Minibinder mutations against dihydrofolate reductase

The surface this binder covered on dihydrofolate reductase was a patch of helices and loops, with aromatic and proline side chains bordered by basic ones. Every structure and binding effect described here was predicted by computation, and none was measured.

Target sequence: MEIVMIAAVAQNRVIGKDNQLLWHLPDDFKFFKQQTTGHFIVMGRKTFESFPKSLPNRTHLIISRKKNYTVPENCFVFDHIDKALAFCQEKKLDKIFVIGGGEIYRQLMPFATELLITEVQTTLDGDTFFPEIDEKIWQKKLITHHKKDDKHRFVFDIYSYQRI

Starting binder, 69 residues: DYEVVYKAILKAARRNGVEGAEEAARKLADFVRDNAGNEEKFDEFIALLEEHGVELTKPEKYYIHSVFS

Modelled complex:
Amino acid sequence: MEIVMIAAVAQNRVIGKDNQLLWHLPDDFKFFKQQTTGHFIVMGRKTFESFPKSLPNRTHLIISRKKNYTVPENCFVFDHIDKALAFCQEKKLDKIFVIGGGEIYRQLMPFATELLITEVQTTLDGDTFFPEIDEKIWQKKLITHHKKDDKHRFVFDIYSYQRI
Amino acid sequence: DYEVVYKAILKAARRNGVEGAEEAARKLADFVRDNAGNEEKFDEFIALLEEHGVELTKPEKYYIHSVFS
Repeated sequence: MEIVMIAAVAQNRVIGKDNQLLWHLPDDFKFFKQQTTGHFIVMGRKTFESFPKSLPNRTHLIISRKKNYTVPENCFVFDHIDKALAFCQEKKLDKIFVIGGGEIYRQLMPFATELLITEVQTTLDGDTFFPEIDEKIWQKKLITHHKKDDKHRFVFDIYSYQRI
Repeated sequence: DYEVVYKAILKAARRNGVEGAEEAARKLADFVRDNAGNEEKFDEFIALLEEHGVELTKPEKYYIHSVFS
């Protein structure tokens, strides 16, 4: 089973600040939709609650220790990542996505088979970070380079990291 | 769903201290409804948010982008 971590990351590894990542990168939104549509997406409770509503055409796997946490029909709750992974293995899924937050990225990094990272050419103040990527065990491959344009305030690259 | 979009934008407008937040949120939600399924209009929506002083979070943008796409 492929376990793909997908994130947009500033130069200082910041991925968020209390839901205030304020960059607008239209092609990153298109990439996220293109990759994740039709798949299971794993996230922490805070990430799930930060959406106005569950994303269409994706099954949400939510990690929460909160008892009696009620979720919509296309969502499943697990109190630990191991239970979420076992659920995916029982369903014989070929690929799942991990969409955050920082704690969920940290816990799932040892199990990840690929990282799809949008590296944005800016630094941000933030309190949530993507885990360090050890380039001794991860091979980086450029998928797309985006220059600044009338729609993109920042230069950014999309990389695939695969285990060596 | 119009109400989900309206409430999300209203929450963002109030978070940003926008004067007339309810009216701004209605205009912005109307734009989303009127342009649903037209991904070309998402960038116009972002510009319209900026004109009203509304800043969405990334999860709010992901959800609303799904309405345009």

At the start, binder helix 4 made most of the contacts, lying across target Phe29, Phe32, Phe51, Pro52 and Leu55. Helix 3 met the target around His24, and helix 1 reached target Pro52 and Lys53. All mutations below are in the binder. Each variant was compared with the working design, meaning the best one up to that point.

1. Ile64 to Phe changed a helix 4 residue that had no lasting contact with the target. Computed binding went up, and this became the working design. The new ring only grazed target Pro52, while binder Tyr62 gained contact with target Leu55 and binder His65 with target Lys30. The benefit may have come indirectly, from how the helix sat.

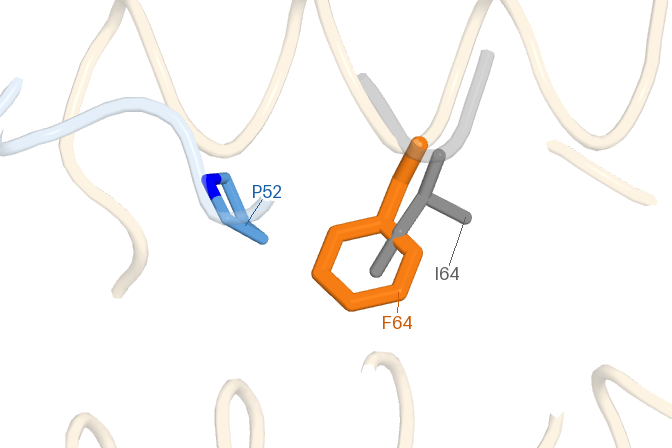
Ile64 to Phe beside target Pro52, with the old side chain gray, the new one orange and target residues blue. Dashes in these pictures mark polar contacts in a single prediction; a bond that most other predictions lack is treated as absent in the text.

2. Glu39 to Asn, Phe42 to Ile and Glu55 to Asp came together. In helix 3, Glu39 had brushed target Lys30 and Phe42 had rested against target His24 and Phe29, while loop residue Glu55 had no regular partner. The variant was far less likely to bind, by the model. It could not be placed reliably on the target, so its contacts are unknown. Losing the aromatic ring is a plausible but unisolated cause.

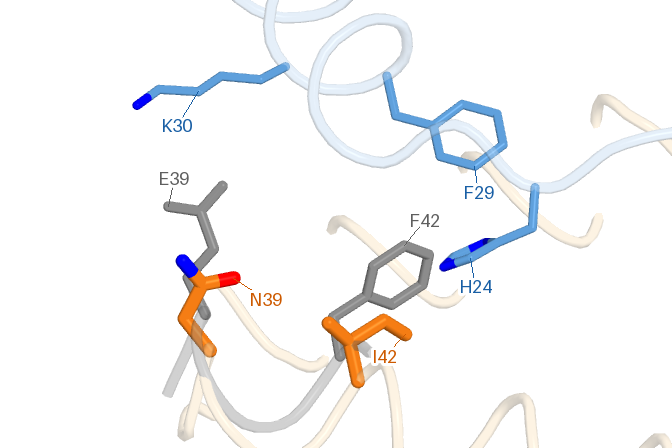
Phe42 to Ile and Glu39 to Asn, with target His24, Phe29 and Lys30.

3. Ser66 to Glu lengthened a helix 4 side chain that lay against target Pro56. The modelled interface improved, and the mutation was kept. Glutamate held on to that contact and formed salt bridges with target Lys33 and Arg58. It probably supplied the reach and negative charge that serine lacked at this basic edge.

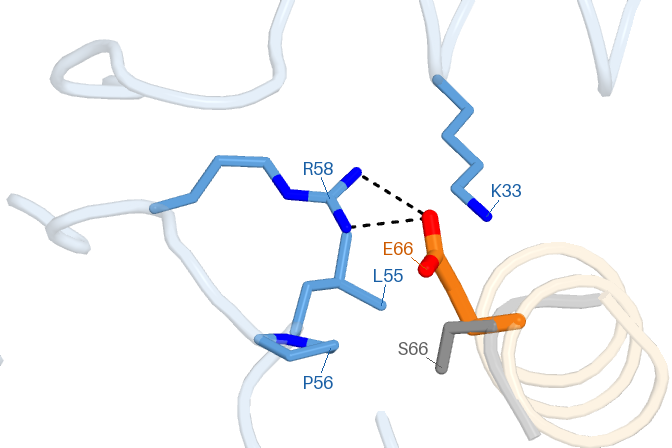
Ser66 to Glu, with target Lys33, Leu55, Pro56 and Arg58.

4. Ile46 to Val in helix 3 was paired with Glu60 to Thr in helix 4. The old residues touched target His24 and Pro52, respectively. This was a poorer predicted binder. Both contacts survived, and Thr60 added a hydrogen bond to the backbone of target Ser50, but binder Thr57 lost its own bond to that serine and binder Tyr62 left target Phi51's ring. The new bond may simply have been traded for existing interactions.

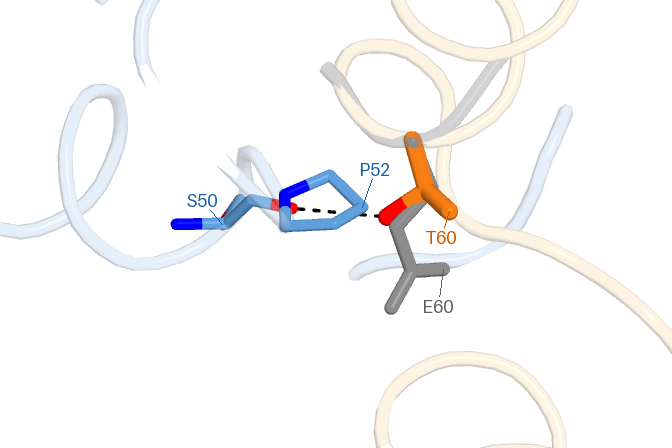
Glu60 to Thr, with target Ser50 and Pro52.

5. Thr57 to Tyr replaced a loop residue that touched target Asn19 and hydrogen-bonded to target Ser50. Computed binding stayed about level, and the working design stood. Tyrosine lay against target Asn19 and Gln20 without the hydrogen bond, so the added surface may have roughly offset what was lost.

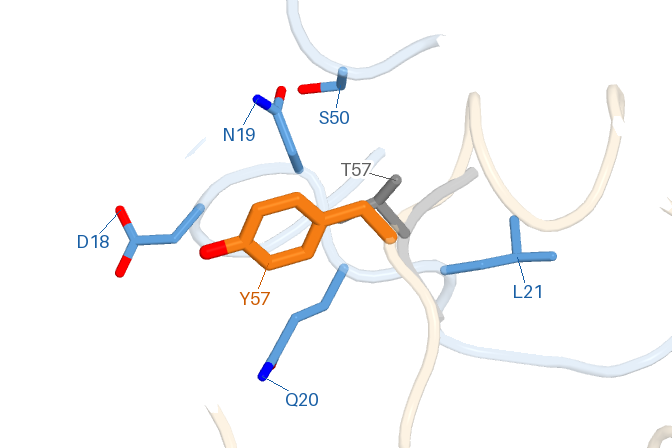
Thr57 to Tyr, with target Asp18, Asn19, Gln20, Leu21 and Ser50.

6. Pro59 to His and Tyr63 to Pro both fell in helix 4. Pro59 had sat against target Ser50 and Phe51, and Tyr63 against target Pro52 and Lys53. The modelled interface deteriorated sharply. His59 hydrogen-bonded to target Ser50 and Pro63 reached target Phe51, Pro52 and Leu55, but binder Val4 came off target Pro52. Proline lacks the backbone NH needed in mid-helix, which makes Pro63 the likelier culprit.

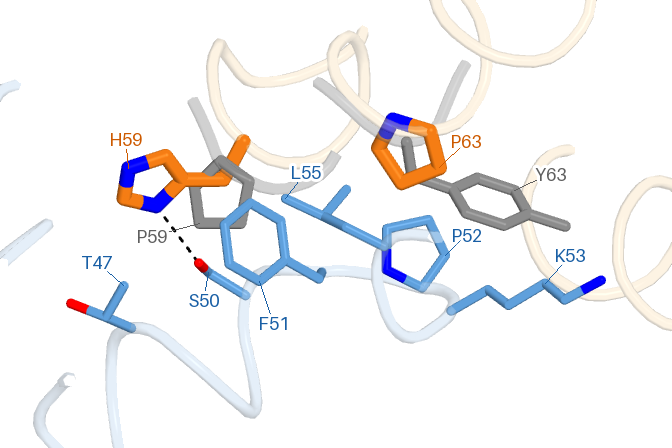
Pro59 to His and Tyr63 to Pro, with target Ser50, Phe51, Pro52, Lys53 and Leu55.

7. Ala8 to Tyr in helix 1 joined Lys58 to Tyr and Pro59 to Leu in helix 4. Ala8 had touched target Pro52, Lys58 target Leu21, and Pro59 target Ser50 and Phe51. Computed binding went down. Tyr58 reached target Trp23, Leu25 and Phe29 and hydrogen-bonded to target Asp28, while Tyr8 and Leu59 both met target Phe51. However, binder Thr57 and Lys61 lost their hydrogen bonds to target Ser50 and His24. The added bulk may have shifted the binder out of its earlier fit.

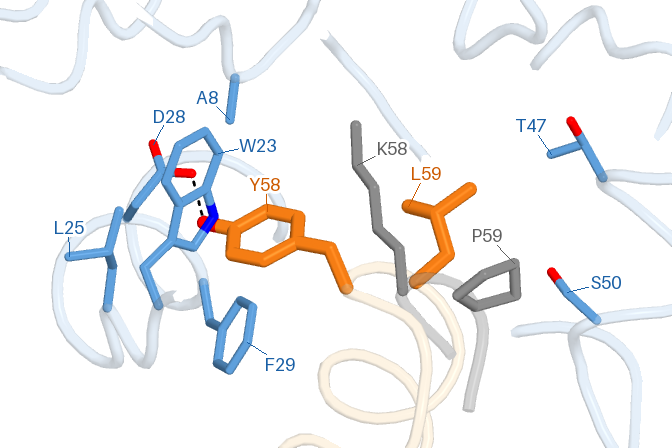
Lys58 to Tyr and Pro59 to Leu, with target Trp23, Leu25, Asp28, Phe29, Thr47 and Ser50.

8. Lys11 to Glu, Lys61 to Leu and Glu66 to Thr were combined. Lys11, in helix 1, had grazed target Glu49. In helix 4, Lys61 had touched target Leu21 and Phe29 and hydrogen-bonded to target His24, and Glu66 had paired with target Lys33 and Arg58. The set was predicted to diminish binding. Glu11 found no partner, Leu61 kept only target Phe29, and Thr66 only target Pro56. The missing salt bridges are a likely contributor, given variant 3.

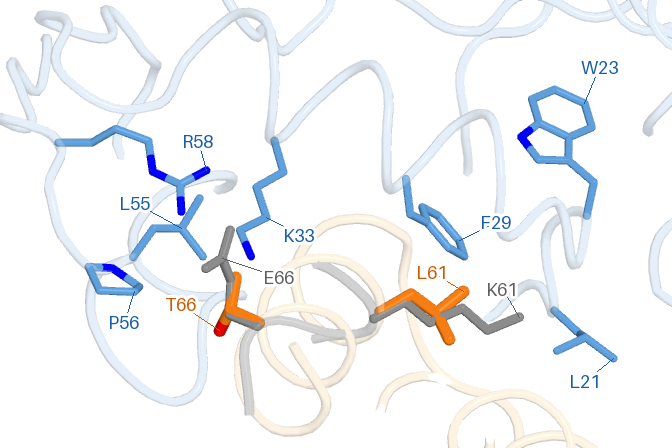
Lys61 to Leu and Glu66 to Thr, with target Leu21, Phe29, Lys33, Pro56 and Arg58.

9. Phe42 to Lys exchanged the helix 3 ring lying against target His24 and Phe29 for a flexible, charged chain. The result was a much poorer predicted binder. Lysine made no stable contact, and binder Lys61, His65 and Glu66 lost interactions too. The ring probably anchored this side of the interface, which would also fit variant 2.

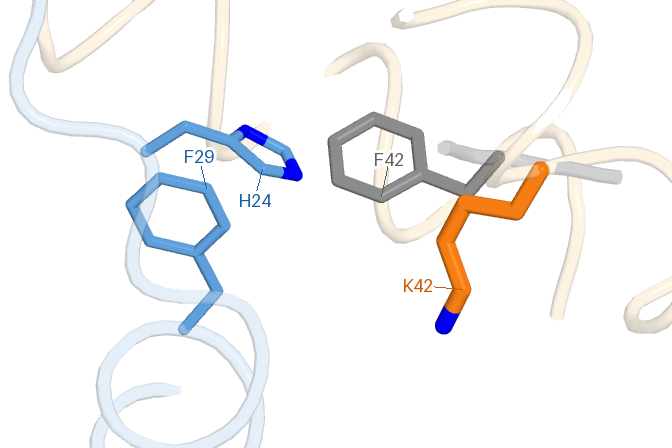
Phe42 to Lys, with target His24 and Phe29.

10. Lys11 to Arg, Ile46 to Val and Pro59 to Lys altered residues that lay, respectively, near target Glu49, against target His24, and against target Ser50 and Phe51. By the model, this variant was less likely to bind. Arg11 did not engage the target, while Val46 and Lys59 kept the old partners. Binder Val4 slid from target Pro52 to Lys53, and binder Thr57 lost its hydrogen bond. Val46 had also appeared in variant 4, but was never tested alone.

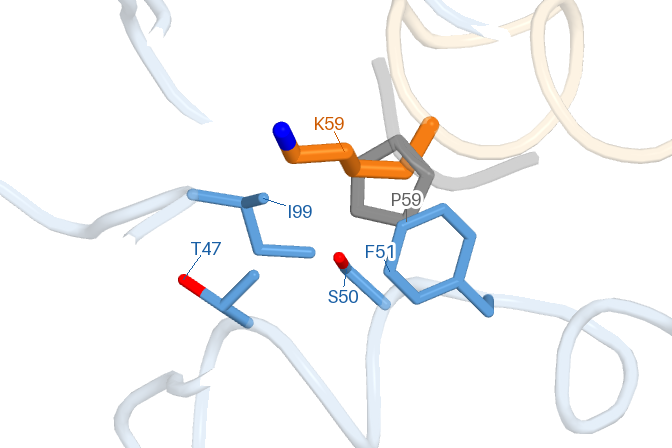
Pro59 to Lys, with target Thr47, Ser50, Phe51 and Ile99.

11. Val4 to Asp put a charge in helix 1, where valine had rested on target Pro52. Computed binding went down steeply. Aspartate formed a salt bridge with target Lys53 but gave up the proline. An exposed ion pair was apparently a poor substitute for nonpolar contact here.

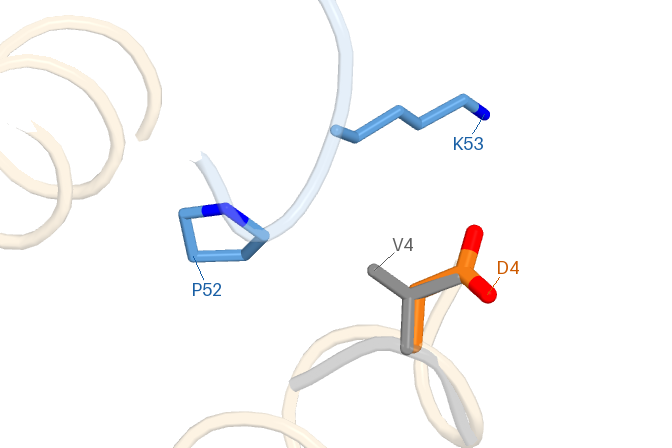
Val4 to Asp, with target Pro52 and Lys53.

12. Val4 to Ile added one carbon to the same side chain beside target Pro52. The modelled interface was essentially as good as before, and valine stayed. Isoleucine touched both target Pro52 and Lys53. Together with variant 11, this suggests that nonpolar character mattered more than a small difference in size.

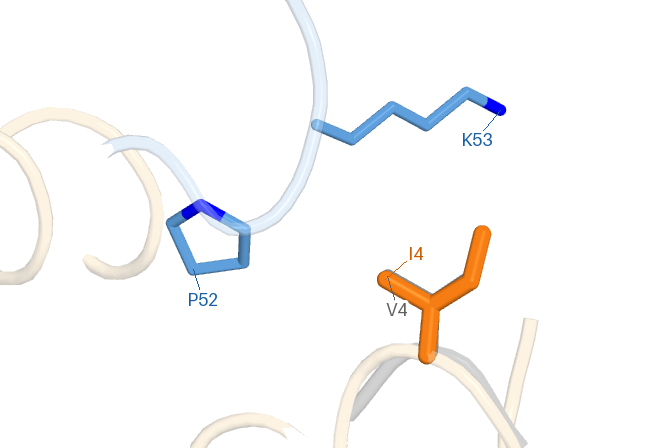
Val4 to Ile, with target Pro52 and Lys53.

13. Pro59 to Glu and Tyr62 to Ile changed helix 4, where Pro59 met target Ser50 and Phe51, and Tyr62 sat among target Phe29, Phe32 and Phe51. The pair was predicted to boost binding and was carried forward. Both new residues kept those partners, and Ile62 added target Leu55. Binder Phe42 also reached target Pro26, although binder Thr57 lost its hydrogen bond. A compact side chain with no hydroxyl may suit this hydrophobic cluster, but the credit cannot be divided between the mutations.

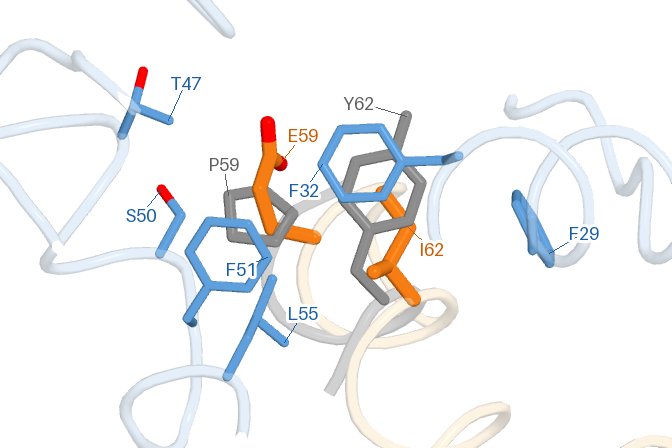
Tyr62 to Ile and Pro59 to Glu, with target Phe29, Phe32, Ser50, Phe51 and Leu55.

14. Lys11 to Pro in helix 1 accompanied His65 to Glu in helix 4. Lys11 had only skimmed target Glu49, whereas His65 lay against target Phe29 and Lys30. The variant was much less likely to bind, by the model. Pro11 made no regular contact and Glu65 kept only target Phe29, though binder Glu39 gained a salt bridge to target Lys30. Proline may have disrupted helix 1, and losing the histidine ring may have added to the cost.

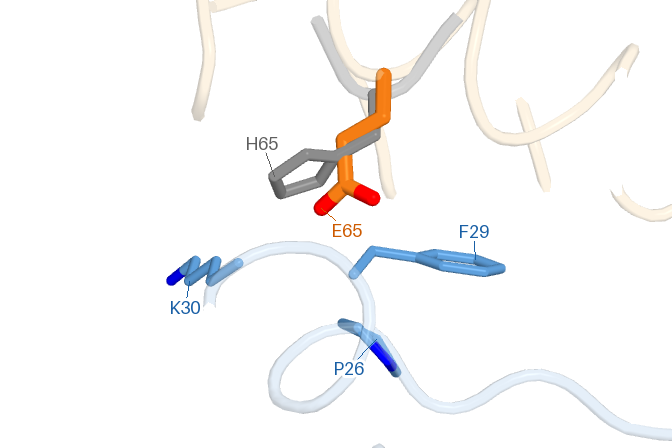
His65 to Glu, with target Pro26, Phe29 and Lys30.

15. Leu56 to Arg, Glu66 to Asp and Ser69 to Asp came next. Loop residue Leu56 had no consistent target contact. Glu66 and the terminal Ser69 both touched target Lys33, and Glu66 was paired with target Arg58. The modelled interface deteriorated badly. Yet both aspartates formed salt bridges to target Lys33, Asp66 kept target Arg58, and Arg56 brushed target Leu21 and His24. These contacts do not explain the drop, though Leu56 may have been supporting the binder's own fold.

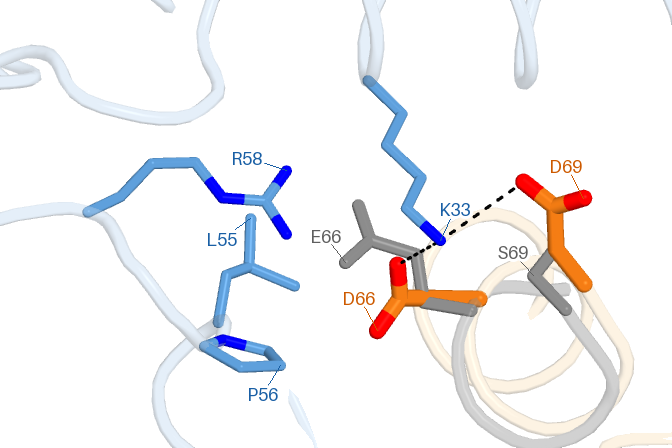
Glu66 to Asp and Ser69 to Asp, with target Lys33, Leu55, Pro56 and Arg58.

16. Lys61 to Leu, this time alone, replaced the helix 4 residue that touched target Phe29 and hydrogen-bonded to target His24. Computed binding hardly moved, and the mutation was not adopted. Leucine kept only the phenylalanine contact. The hydrogen bond therefore seemed dispensable, which points toward the other mutations in variant 8.

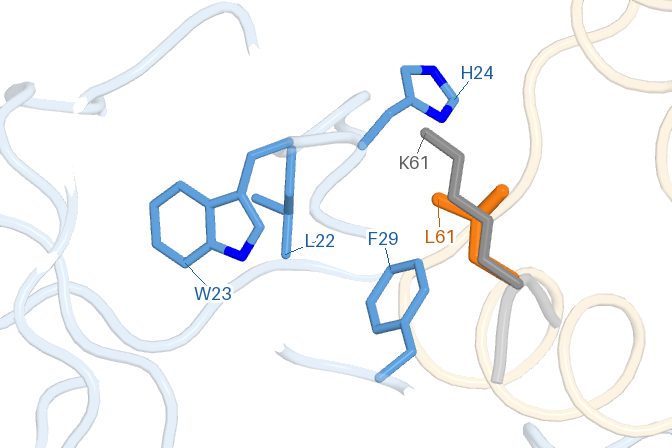
Lys61 to Leu, with target Leu22, Trp23, His24 and Phe29.

17. Asp43 to Asn removed the charge from a helix 3 residue that formed a salt bridge with target Lys151. It was about as good a predicted binder, so the working design was unchanged. Asparagine stayed against the lysine and hydrogen-bonded to target His24, apparently an even exchange of polar interactions.

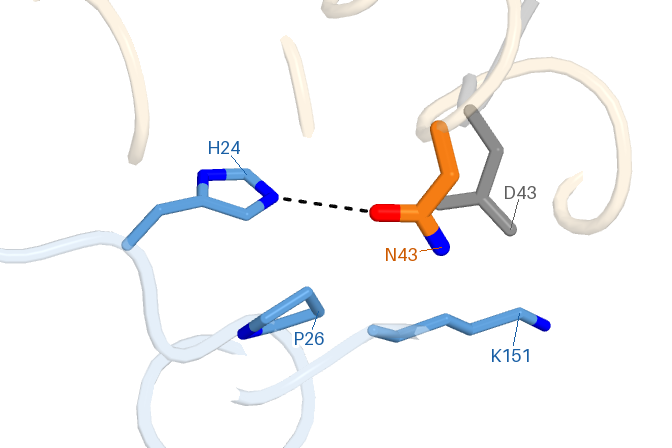
Asp43 to Asn, with target His24, Pro26 and Lys151.

18. Asp1 to Gln, Ile46 to Pro and His65 to Glu were made together. Terminal Asp1 had formed a salt bridge with target Lys53, Ile46 had touched target His24, and His65 had touched target Phe29 and Lys30. The combination was predicted to diminish binding. Gln1 merely grazed the lysine, while Pro46 and Glu65 kept the old partners. The lost salt bridge, a proline within helix 3 and the missing histidine ring could each have contributed.

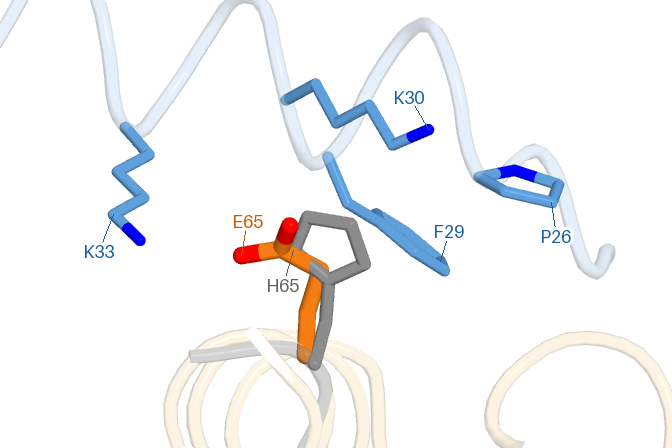
His65 to Glu, with target Pro26, Phe29, Lys30 and Lys33.

19. Asp43 to Asn and Glu44 to Arg in helix 3 were combined with Thr57 to Ile in the loop. Asp43 had paired with target Lys151, Glu44 had no settled target contact, and Thr57 by now only skimmed target Ser50. Computed binding went up, and all three were kept. Asn43 again hydrogen-bonded to target His24, Arg44 stayed off the target, and Ile57 lay against target Asn19 and Ser50. Since Asn43 alone had been neutral, the gain probably involved the closer fit of Ile57, an indirect effect of Arg44, or both.

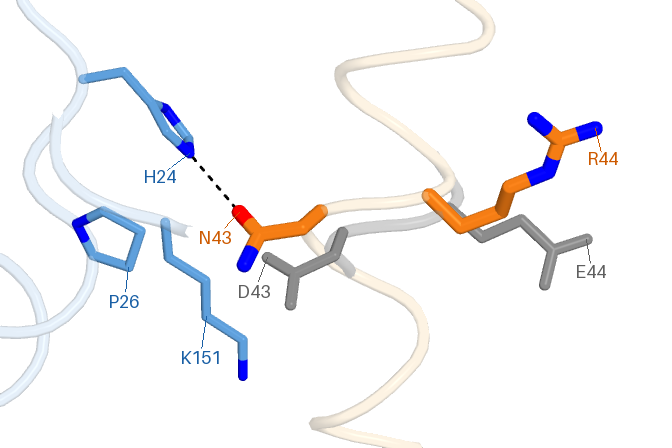
Asp43 to Asn and Glu44 to Arg, with target His24, Pro26 and Lys151.

Variant 19 was the best overall, a far better predicted binder than the starting design, with a confidently modelled interface. It carried Asp43 to Asn, Glu44 to Arg, Thr57 to Ile, Pro59 to Glu, Tyr62 to Ile, Ile64 to Phe and Ser66 to Glu.

Final sequence: DYEVVYKAILKAARRNGVEGAEEAARKLADFVRDNAGNEEKFNRFIALLEEHGVELIKEEKIYFHEVFS

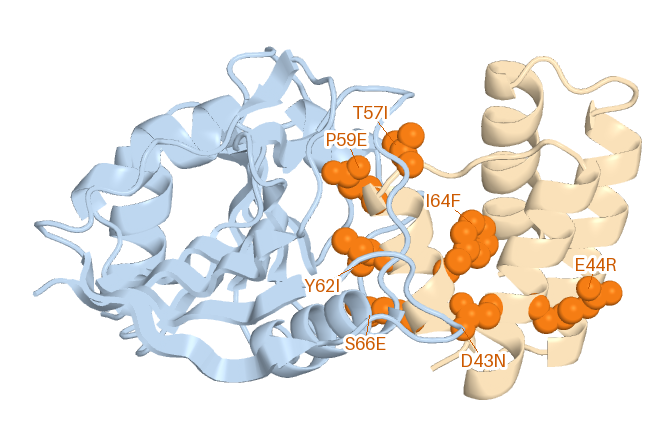
The whole final complex, with the target pale blue, the binder pale orange and the side chains that differ from the start as orange spheres.

For this target, the predictions favor a nonpolar center with polar partners at the rim. The clearest preferences were phenylalanine at binder position 42, against target His24, Pro26 and Phe29, and valine or isoleucine at binder position 4, over target Pro52. Glutamate at binder position 66 suited the basic edge at target Lys33 and Arg58, and phenylalanine at 64 helped with little direct contact.

Binder Ile62 in the cluster of target Phe29, Phe32, Phe51 and Leu55 was favored together with binder Glu59. Binder Ile57 beside target Asn19 and Ser50 was likewise favored only as part of a set. Binder Ile46, Tyr63 and His65 look worth keeping, though they were only ever changed alongside other residues. There was more freedom at binder position 43 (aspartate or asparagine) and 61 (lysine or leucine).

The predictions argue against trading the nonpolar contacts at binder positions 4 and 42 for charges and, less directly, against prolines within helices or several bulky additions at once. A new salt bridge or hydrogen bond was not enough by itself, as several variants gained one while their computed binding went down.